# Shaping a minibinder against an OsmC family peroxiredoxin

A tyrosine sits near the end of one helix in the OsmC family peroxiredoxin from a Tissierellia bacterium, beside a strip of leucines bordered by lysines. This surface is the site for a 65-residue minibinder. All structures here are computed, and the effect of each mutation is inferred from prediction rather than measured.

Target sequence: MAIVSKYGKERFIDNGRGRIDVGPGEGEYKPYDLLFGALSACYFYTLDSLAKKLRVDYDEVSISIDGIKKDDKIATLKDVYFTIEAEGVSDREKFKKVCELAGKYCSIHATVAQVSNMHHEIIFK

Starting binder: SSGMSASERNDAQFMALFEEWMELSNEIEGSEDPSPEQLAELEAMEDELGELFAEDGDFNDFMFG

Here is the predicted structure of the unmutated complex.
């Protein structure tokens, strides 16, 4: 899984199928946008795989992630907050358990959890 | 071994263990002071579920292949 990034007059990440522009401007992504984006995608696909195995249906899931850094010179994440909005869930109790397991089996989530307190709020619509 | 595929056997094992895990998880959530033994049992079930999940070839191919 090779990613090539260039940082010169243009700043971008290229995976051979597309390009992500890096920076503070319109249409650009900052480092933490990319980190939380990767975290949300990994978490979602883990959640979706679990839900399918357990026959829990849903129409849509929206994931918002925010974080607070430690008060250190080289600060890592201290707290990470997931807000998970789930629409059309067939079994809410099972879905809550699926979300709990997704946090344990999503490798990026597990990686961040080594240094951060992870918090999840689930909202059913 | 029988007429069931490896993937079908994995799914069946996963579902059965999930039901057991969910019962214990609910019992622990309803307890003010769950015992260390209950917490250890929950963790062991989560590890076993994780092993079954990790054997899912389709998910692994998407995420890492």
């Amino acid at each position: 899984m090779a990613i090539v990034s260039k940082y010169g007059k243009e700043r971008f990440i290229d995976n051979g199928r597309g390009r992500i522009d890096v920076g503070p401007g319109e249409g650009e992504y900052k480092p933490y946008d990319l980190l939380f984006g990767a975290l949300s995608a990994c978490y979602f696909y883990t959640l979706d795989s679990l839900a399918k195995k357990l026959r829990v249906d849903y129409d849509e899931v929206s994931i918002s992630i925010d974080g607070i850094k430690k008060d250190d010179k080289i600060a890592t994440l201290k707290d990470v907050y997931f807000t998970i909005e789930a629409e059309g869930v067939s079994d809410r109790e099972k879905f809550k358990k699926v979300c709990e397991l997704a946090g344990k089996y999503c490798s990026i989530h597990a990686t961040v959890a080594q240094v951060s307190n992870m918090h999840h709020e689930i909202i059913f619509k | 071994s029988s007429g069931m595929s490896a993937s079908e056997r994995n799914d069946a094992q996963f579902m059965a263990l999930f039901e057991e895990w969910m019962e214990l998880s609910n019992e622990i959530e309803g307890s003010e002071d769950p015992s260390p033994e209950q917490l250890a049992e929950l963790e062991a079930m989560e590890d076993e579920l994780g092993e079954l999940f990790a054997e899912d070839g389709d998910f692994n191919d998407f995420m890492f292949g």

The tyrosine is target Y105, and it meets the binder's second helix. The binder's first helix runs from target K53 across L54 and L101 to K94 and K97, while its third lies by target Y45 and T46. Each trial mutates the parent sequence, meaning the best binder so far.

## Trial 1: M15E/L49W

Binder M15 grazes target K53 and L54, and binder L49 grazes target L101 and Y105. If M15E/L49W is made, the binder is predicted to bind worse. E15 forms a salt bridge with target R55 and W49 packs against target L101 and Y105, but binder F14 loses target L50 and L54. The bulky tryptophan may crowd its neighbor, though either mutation could be responsible.

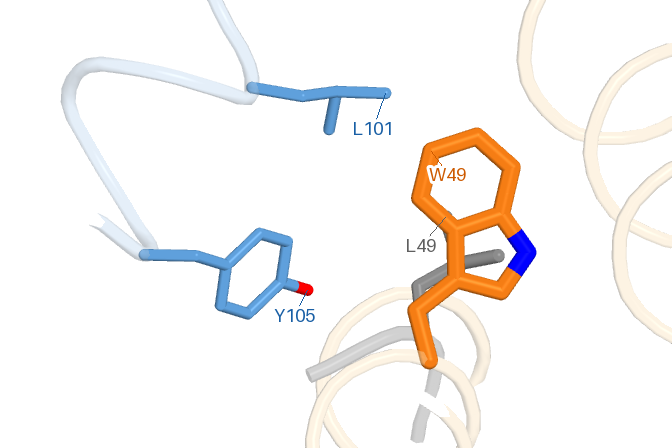
L49W beside target L101 and Y105, with the old side chain gray, the new one orange and target residues blue. Dashes in these pictures mark polar contacts in a single prediction; the text counts only contacts that most of the models share.

## Trial 2: E46F/F53M/F59M

Binder E46 pairs with target K104. Binder F53 contacts target T46, S49, L50, K53 and Y105, and binder F59 covers target Y45, T46 and S49. The predicted outcome is a loss. F46 rests on target K104 and Y105 but cannot form the salt bridge, and neither methionine reaches target T46 or S49. Both losses could contribute.

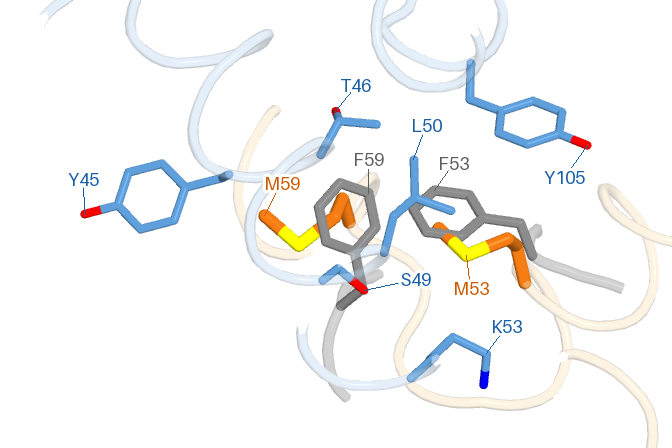
F53M and F59M with target Y45, T46, S49, L50, K53 and Y105.

## Trial 3: F18M/L49V

Binder F18 nestles among target L54, K94, K97 and L101, close to where binder L49 grazes the surface. The mutant complex is predicted to be far looser than the parent's. The model cannot place this binder reliably, so its contacts are unknown. Reducing two hydrophobic side chains plausibly leaves the leucine strip poorly covered.

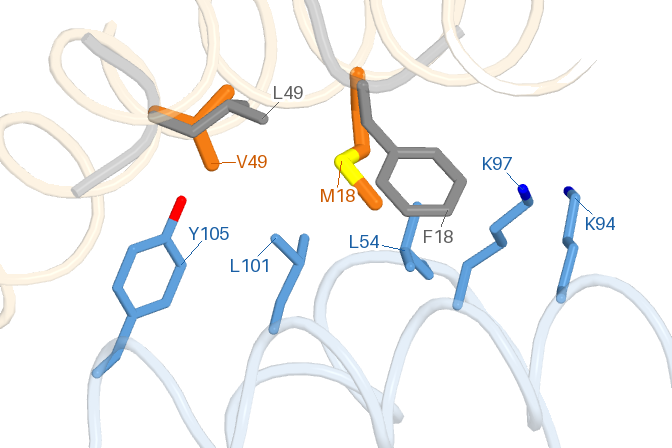
F18M and L49V with target L54, K94, K97, L101 and Y105.

## Trial 4: G50I/F53T

Binder G50 makes a backbone hydrogen bond to target Y105, and binder F53 stretches from target T46 to that tyrosine. G50I/F53T is unfavorable for predicted binding. No trustworthy arrangement emerges. Isoleucine may obstruct the close approach that glycine allows, and threonine may be too short and polar to replace the ring.

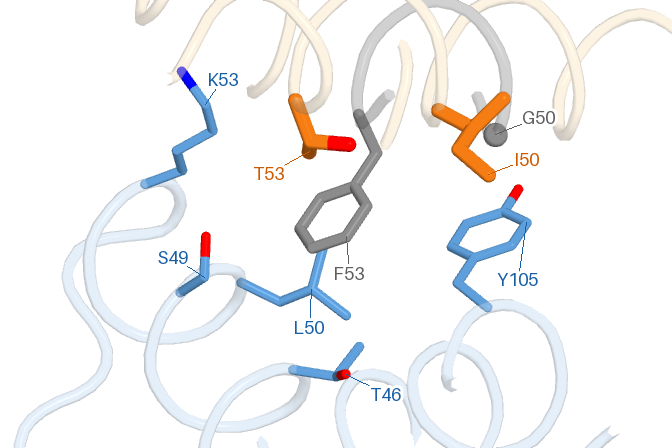
F53T and G50I with target T46, S49, L50, K53 and Y105.

## Trial 5: F14H/F62Y

Binder F14 lies against target L50, K53 and L54, and binder F62 against target Y45. With F14H/F62Y, the binder is expected to bind worse. Y62 keeps its partner, while H14 only brushes target L54. A polar ring probably suits these leucines poorly, although the added hydroxyl at 62 is not tested separately.

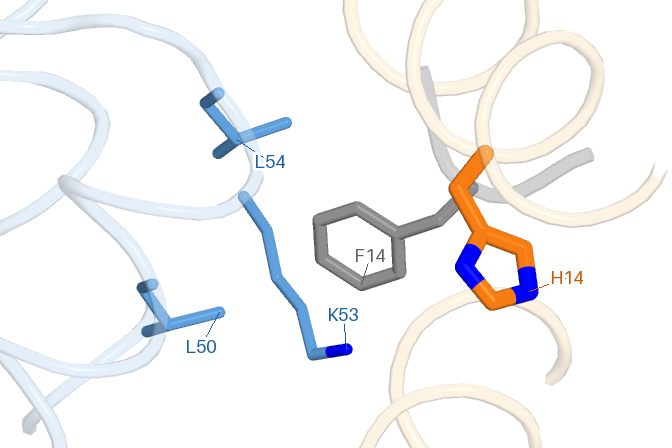
F14H with target L50, K53 and L54.

## Trial 6: M45L/M63F

Binder M45 has no stable target contact, and binder M63 touches target C42. The computed outcome is essentially no change, so the parent sequence stays. L45 also stays clear of the target. F63 takes up target Y45 as binder F59 lets go of it, suggesting that one contact simply replaces another.

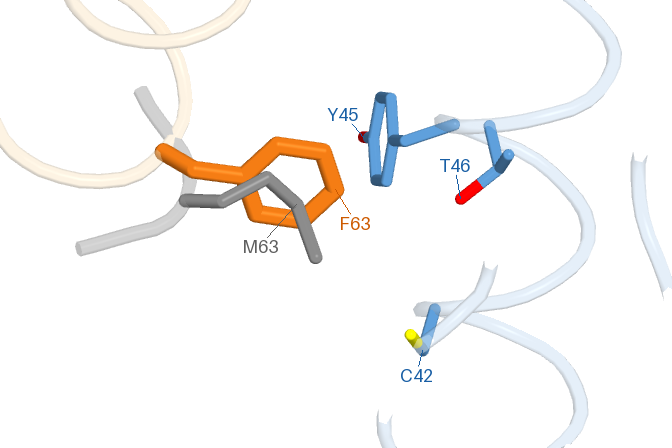
M63F with target C42, Y45 and T46.

## Trial 7: S25G/F64M

Binder S25 hydrogen-bonds to target K97, and binder F64 grazes target M1. The complex is predicted to be looser than the parent's. Neither new residue holds a target contact, and binder N26 also loses its hydrogen bond to target K97. Glycine removes the hydroxyl and tends to destabilize helices, which could explain both lost bonds.

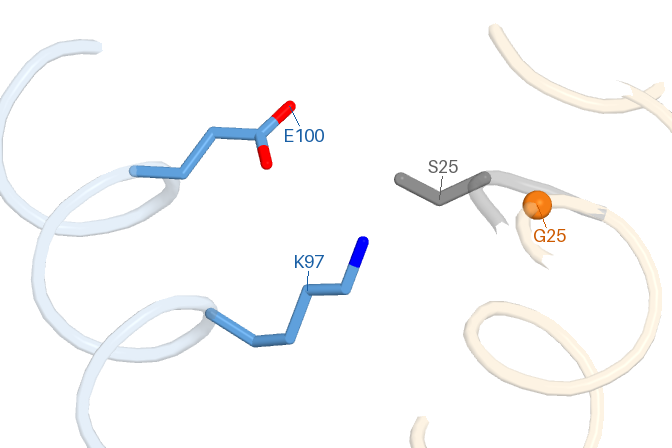
S25G with target K97 and E100.

## Trial 8: E29D/E46M

Binder E29 and E46 form salt bridges with target K97 and K104, respectively, and both sit near the like charge of target E100. E29D/E46M is predicted to be unfavorable. D29 keeps its bridge, M46 leans on target K104, and binder E43 takes over the pairing with that lysine. Easing the repulsion apparently does not repay the loss of the original glutamates.

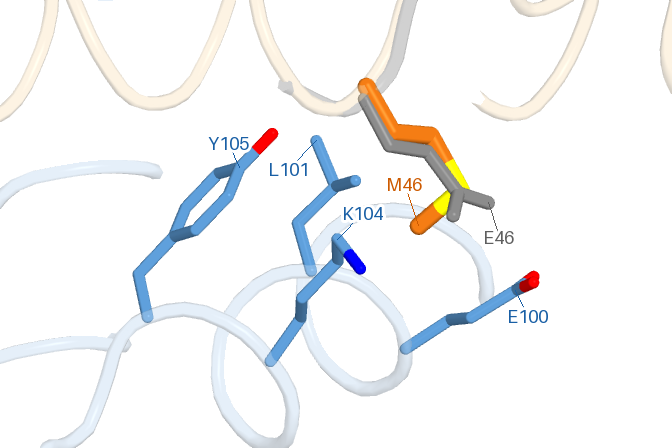
E46M with target E100, L101, K104 and Y105.

## Trial 9: M15R/G65Q

Binder M15 barely reaches target K53 and L54, and the binder's terminal G65 has no steady partner. With M15R/G65Q, the binder is predicted to bind better, and it becomes the parent sequence. R15 packs along target K53 and L54 and hydrogen-bonds to the backbone of that lysine, despite the positive target R55 nearby. Q65 only brushes target M1, so the arginine is the likelier contributor.

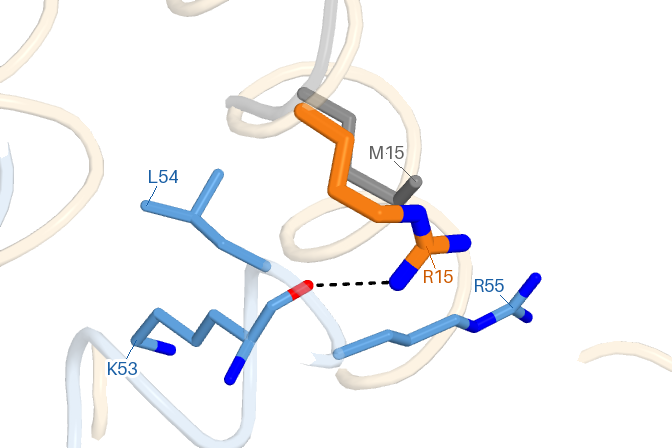
M15R with target K53, L54 and R55.

## Trial 10: F18V/G50I

Binder F18 fills the space among target L54, K94, K97 and L101, while the backbone of binder G50 bonds to target Y105. The predicted outcome is a large loss, with no dependable placement of the binder. Valine probably leaves a gap where the ring sat, and isoleucine may again crowd the tyrosine.

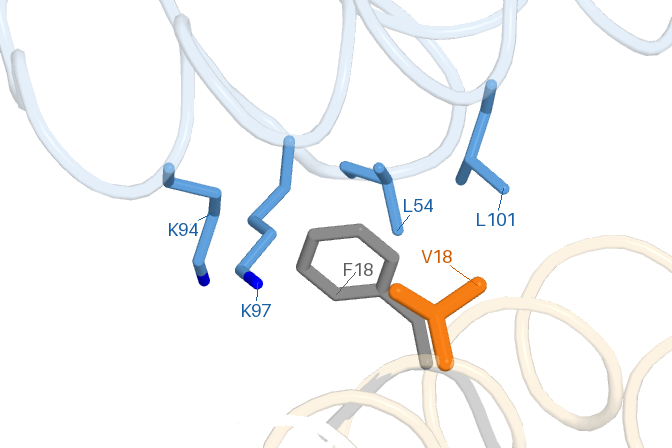
F18V with target L54, K94, K97 and L101.

## Trial 11: F18M/N26H

Binder F18 contacts target L54, K94, K97 and L101, and binder N26 hydrogen-bonds to target K97. The complex is expected to be far looser than the parent's. M18 misses target K94, H26 finds no steady partner, and binder L49 slips off target Y105. Every variant lacking F18 fares much worse, suggesting that its broad, rigid ring matters, although it is never changed alone.

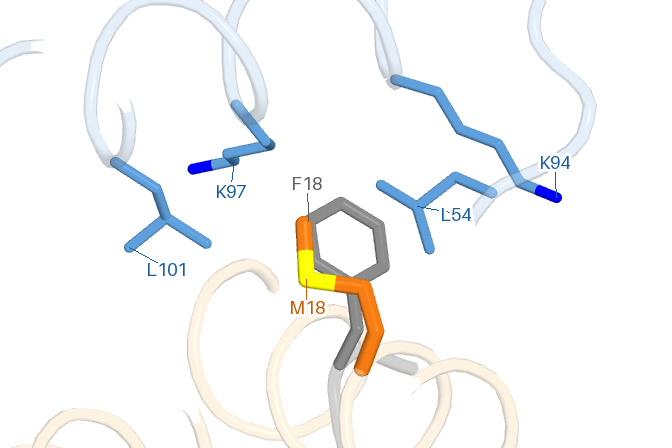
F18M with target L54, K94, K97 and L101.

## Trial 12: E19D/M45L

Binder E19 forms a salt bridge with target K94, while binder M45 makes no regular target contact. E19D/M45L is about neutral for predicted binding and is not kept. The shorter D19 loses the bridge, L45 remains out of contact, and binder M22 picks up target E93. This bridge seems dispensable, perhaps because water competes well for exposed charges.

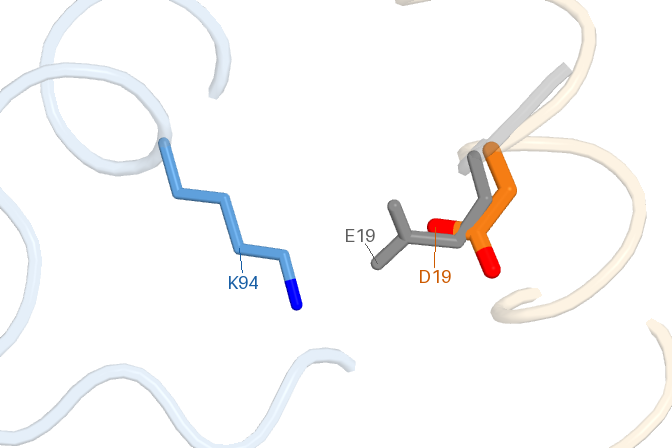
E19D with target K94.

## Trial 13: S25A/E29D

Binder S25 and E29 both hold target K97, through a hydrogen bond and a salt bridge. If both are replaced, the binder is predicted to bind worse. D29 retains the bridge, but A25 only grazes the lysine. Alanine suits helices, so the missing hydroxyl is a plausible cause here and in trial 7. Aspartate, a poorer helix former than glutamate, may also contribute.

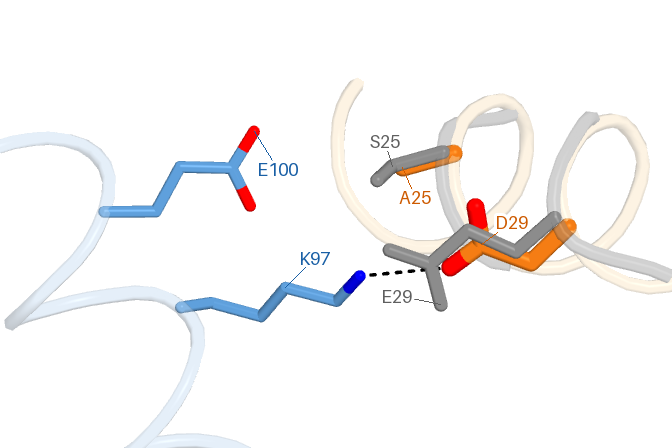
E29D and S25A with target K97 and E100.

## Trial 14: F14L/L49F

Binder F14 packs against target L50, K53 and L54, and binder L49 against target Y105. The predicted outcome is an improvement, and both mutations enter the parent sequence. F49 spans target L50, L54, L101 and Y105, while L14 merely brushes target K53 and L54. Binder F18 gains target V98, though binder G50 loses its bond to target Y105. The smaller leucine may make room for a ring at 49, room that W49 may have lacked beside F14.

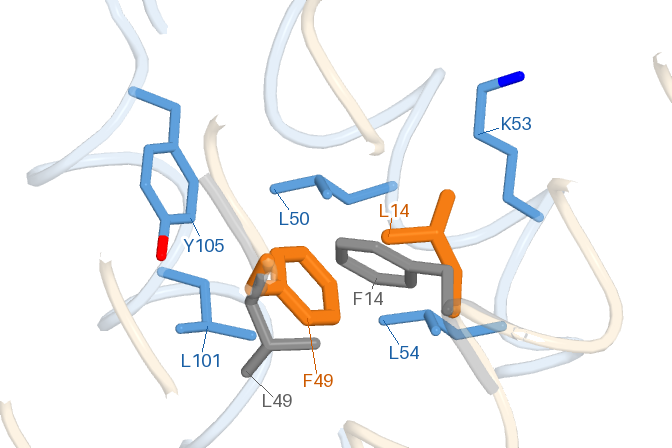
L49F and F14L with target L50, K53, L54, L101 and Y105.

## Trial 15: L14Y/E41R

Binder L14 lightly touches target K53 and L54, and binder E41 has no lasting target contact. The complex is predicted to be far looser than the parent's. R41 stays out of contact. Y14 presses on target K53, and that lysine loses its packing with binder D11 and F53 and its backbone bond to binder R15. The large, polar-tipped ring seems to disrupt this cluster.

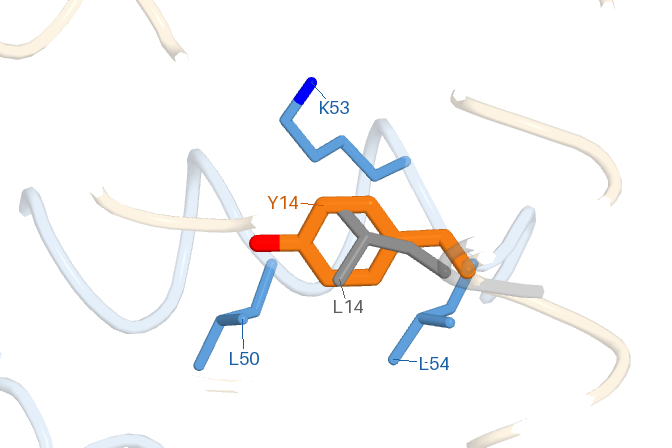
L14Y with target L50, K53 and L54.

## Trial 16: G3H/M22F/F53L

Binder G3 has no steady partner, binder M22 lies on target K94 and K97, and binder F53 spans target T46, S49, L50, K53 and Y105. The combination is unfavorable for predicted binding. H3 makes no stable contact, and L53 keeps only target L50 and Y105. F22 adds target E93, but binder N26 loses its bond to target K97. Either the reduced packing at 53 or the disturbance around that lysine could be responsible.

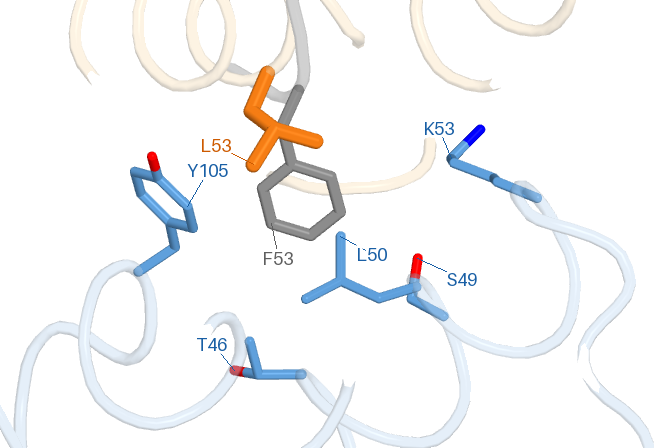
F53L with target T46, S49, L50, K53 and Y105.

## Trial 17: L14Y/M63T

Binder L14 grazes target K53 and L54, and binder M63 rests on target C42. With L14Y/M63T, the binder is expected to bind far worse. The model settles on no reliable complex. Both variants carrying Y14 lose heavily, which makes the tyrosine the stronger suspect.

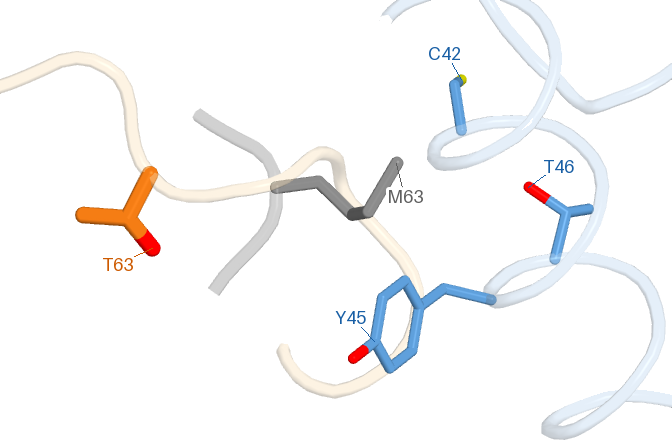
M63T with target C42, Y45 and T46, the variant laid onto the parent's pose.

## Trial 18: F53L/F62A/M63T

Binder F53 reaches from target T46 to Y105, while binder F62 and M63 contact target Y45 and C42, respectively. The predicted outcome is an improvement, giving a new parent sequence. L53 holds target L50 and Y105, A62 skims target Y45 and S49, and T63 packs on target T46. Binder F59 shifts from target Y45 to L50, and binder F64 takes over Y45.

Smaller side chains may let the binder's end settle differently. F53L and M63T each appear earlier in losing variants, so their value may depend on context, or their earlier companions may have caused those losses.

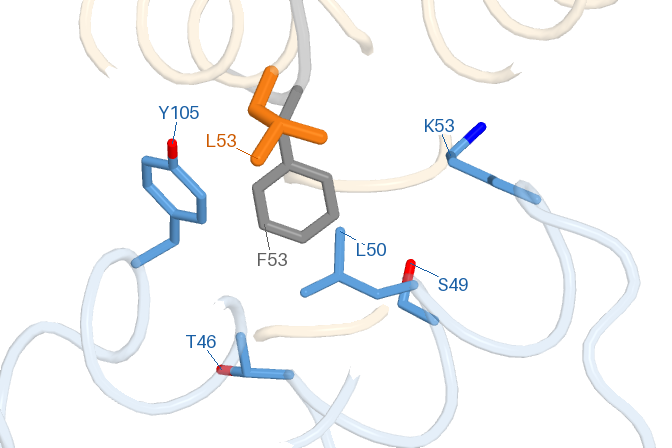
F53L with target T46, S49, L50, K53 and Y105.

## Trial 19: E43A/T63I

Binder E43 has no steady target contact, and binder T63 sits against target T46. The complex is predicted to be looser than the parent's. A43 makes no contact and I63 keeps target T46, but binder F64 leaves target Y45. The larger isoleucine may unsettle the tail, though losing a negative charge near a lysine-rich surface could also matter.

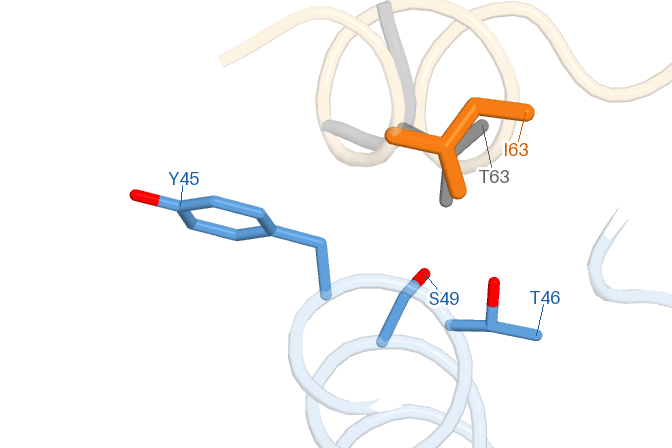
T63I with target Y45, T46 and S49.

## The final design

The best design comes from trial 18 and carries F14L/M15R/L49F/F53L/F62A/M63T/G65Q. Its interface is modelled with confidence, and it is predicted to bind far better than the starting binder.

Final binder: SSGMSASERNDAQLRALFEEWMELSNEIEGSEDPSPEQLAELEAMEDEFGELLAEDGDFNDATFQ

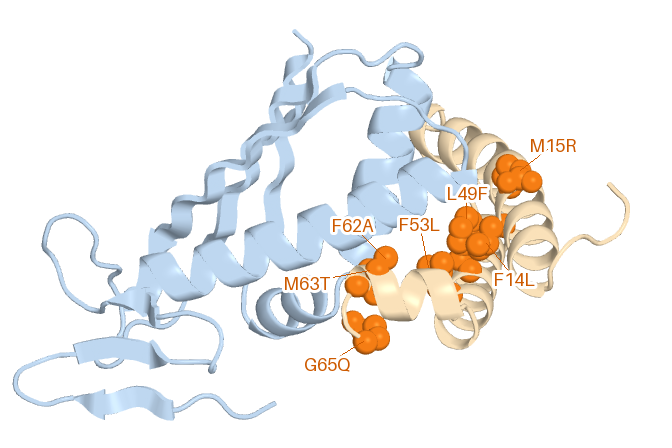
The final complex, with the target pale blue, the binder pale orange and side chains that differ from the start as orange spheres.

## What this target wants from a binder

The predictions favor hydrophobic cover over target L50, L54, L101 and Y105. Binder F18 appears central, joined by phenylalanine at 49 and leucines at 14 and 53. Binder W21 and M22 extend that cover along target K97. Near target Y45 and T46, the favored arrangement combines binder F59 and F64 with small residues at 62 and 63.

Around this core, the predictions favor polar partners for the lysines: binder S25, N26 and E29 for target K97, binder E46 for target K104, and binder R15 for the backbone of target K53. Binder D11 and D56 pair with that lysine's charge in the model but are untested. The bridge from binder E19 seems optional.

On the binder, the predictions argue against shrinking F18, placing histidine or tyrosine at 14, putting isoleucine at 50, and removing the hydroxyl at 25 or the charge at 46. Because every trial combines mutations, these preferences are inferences, and they apply best with the neighboring side chains in view.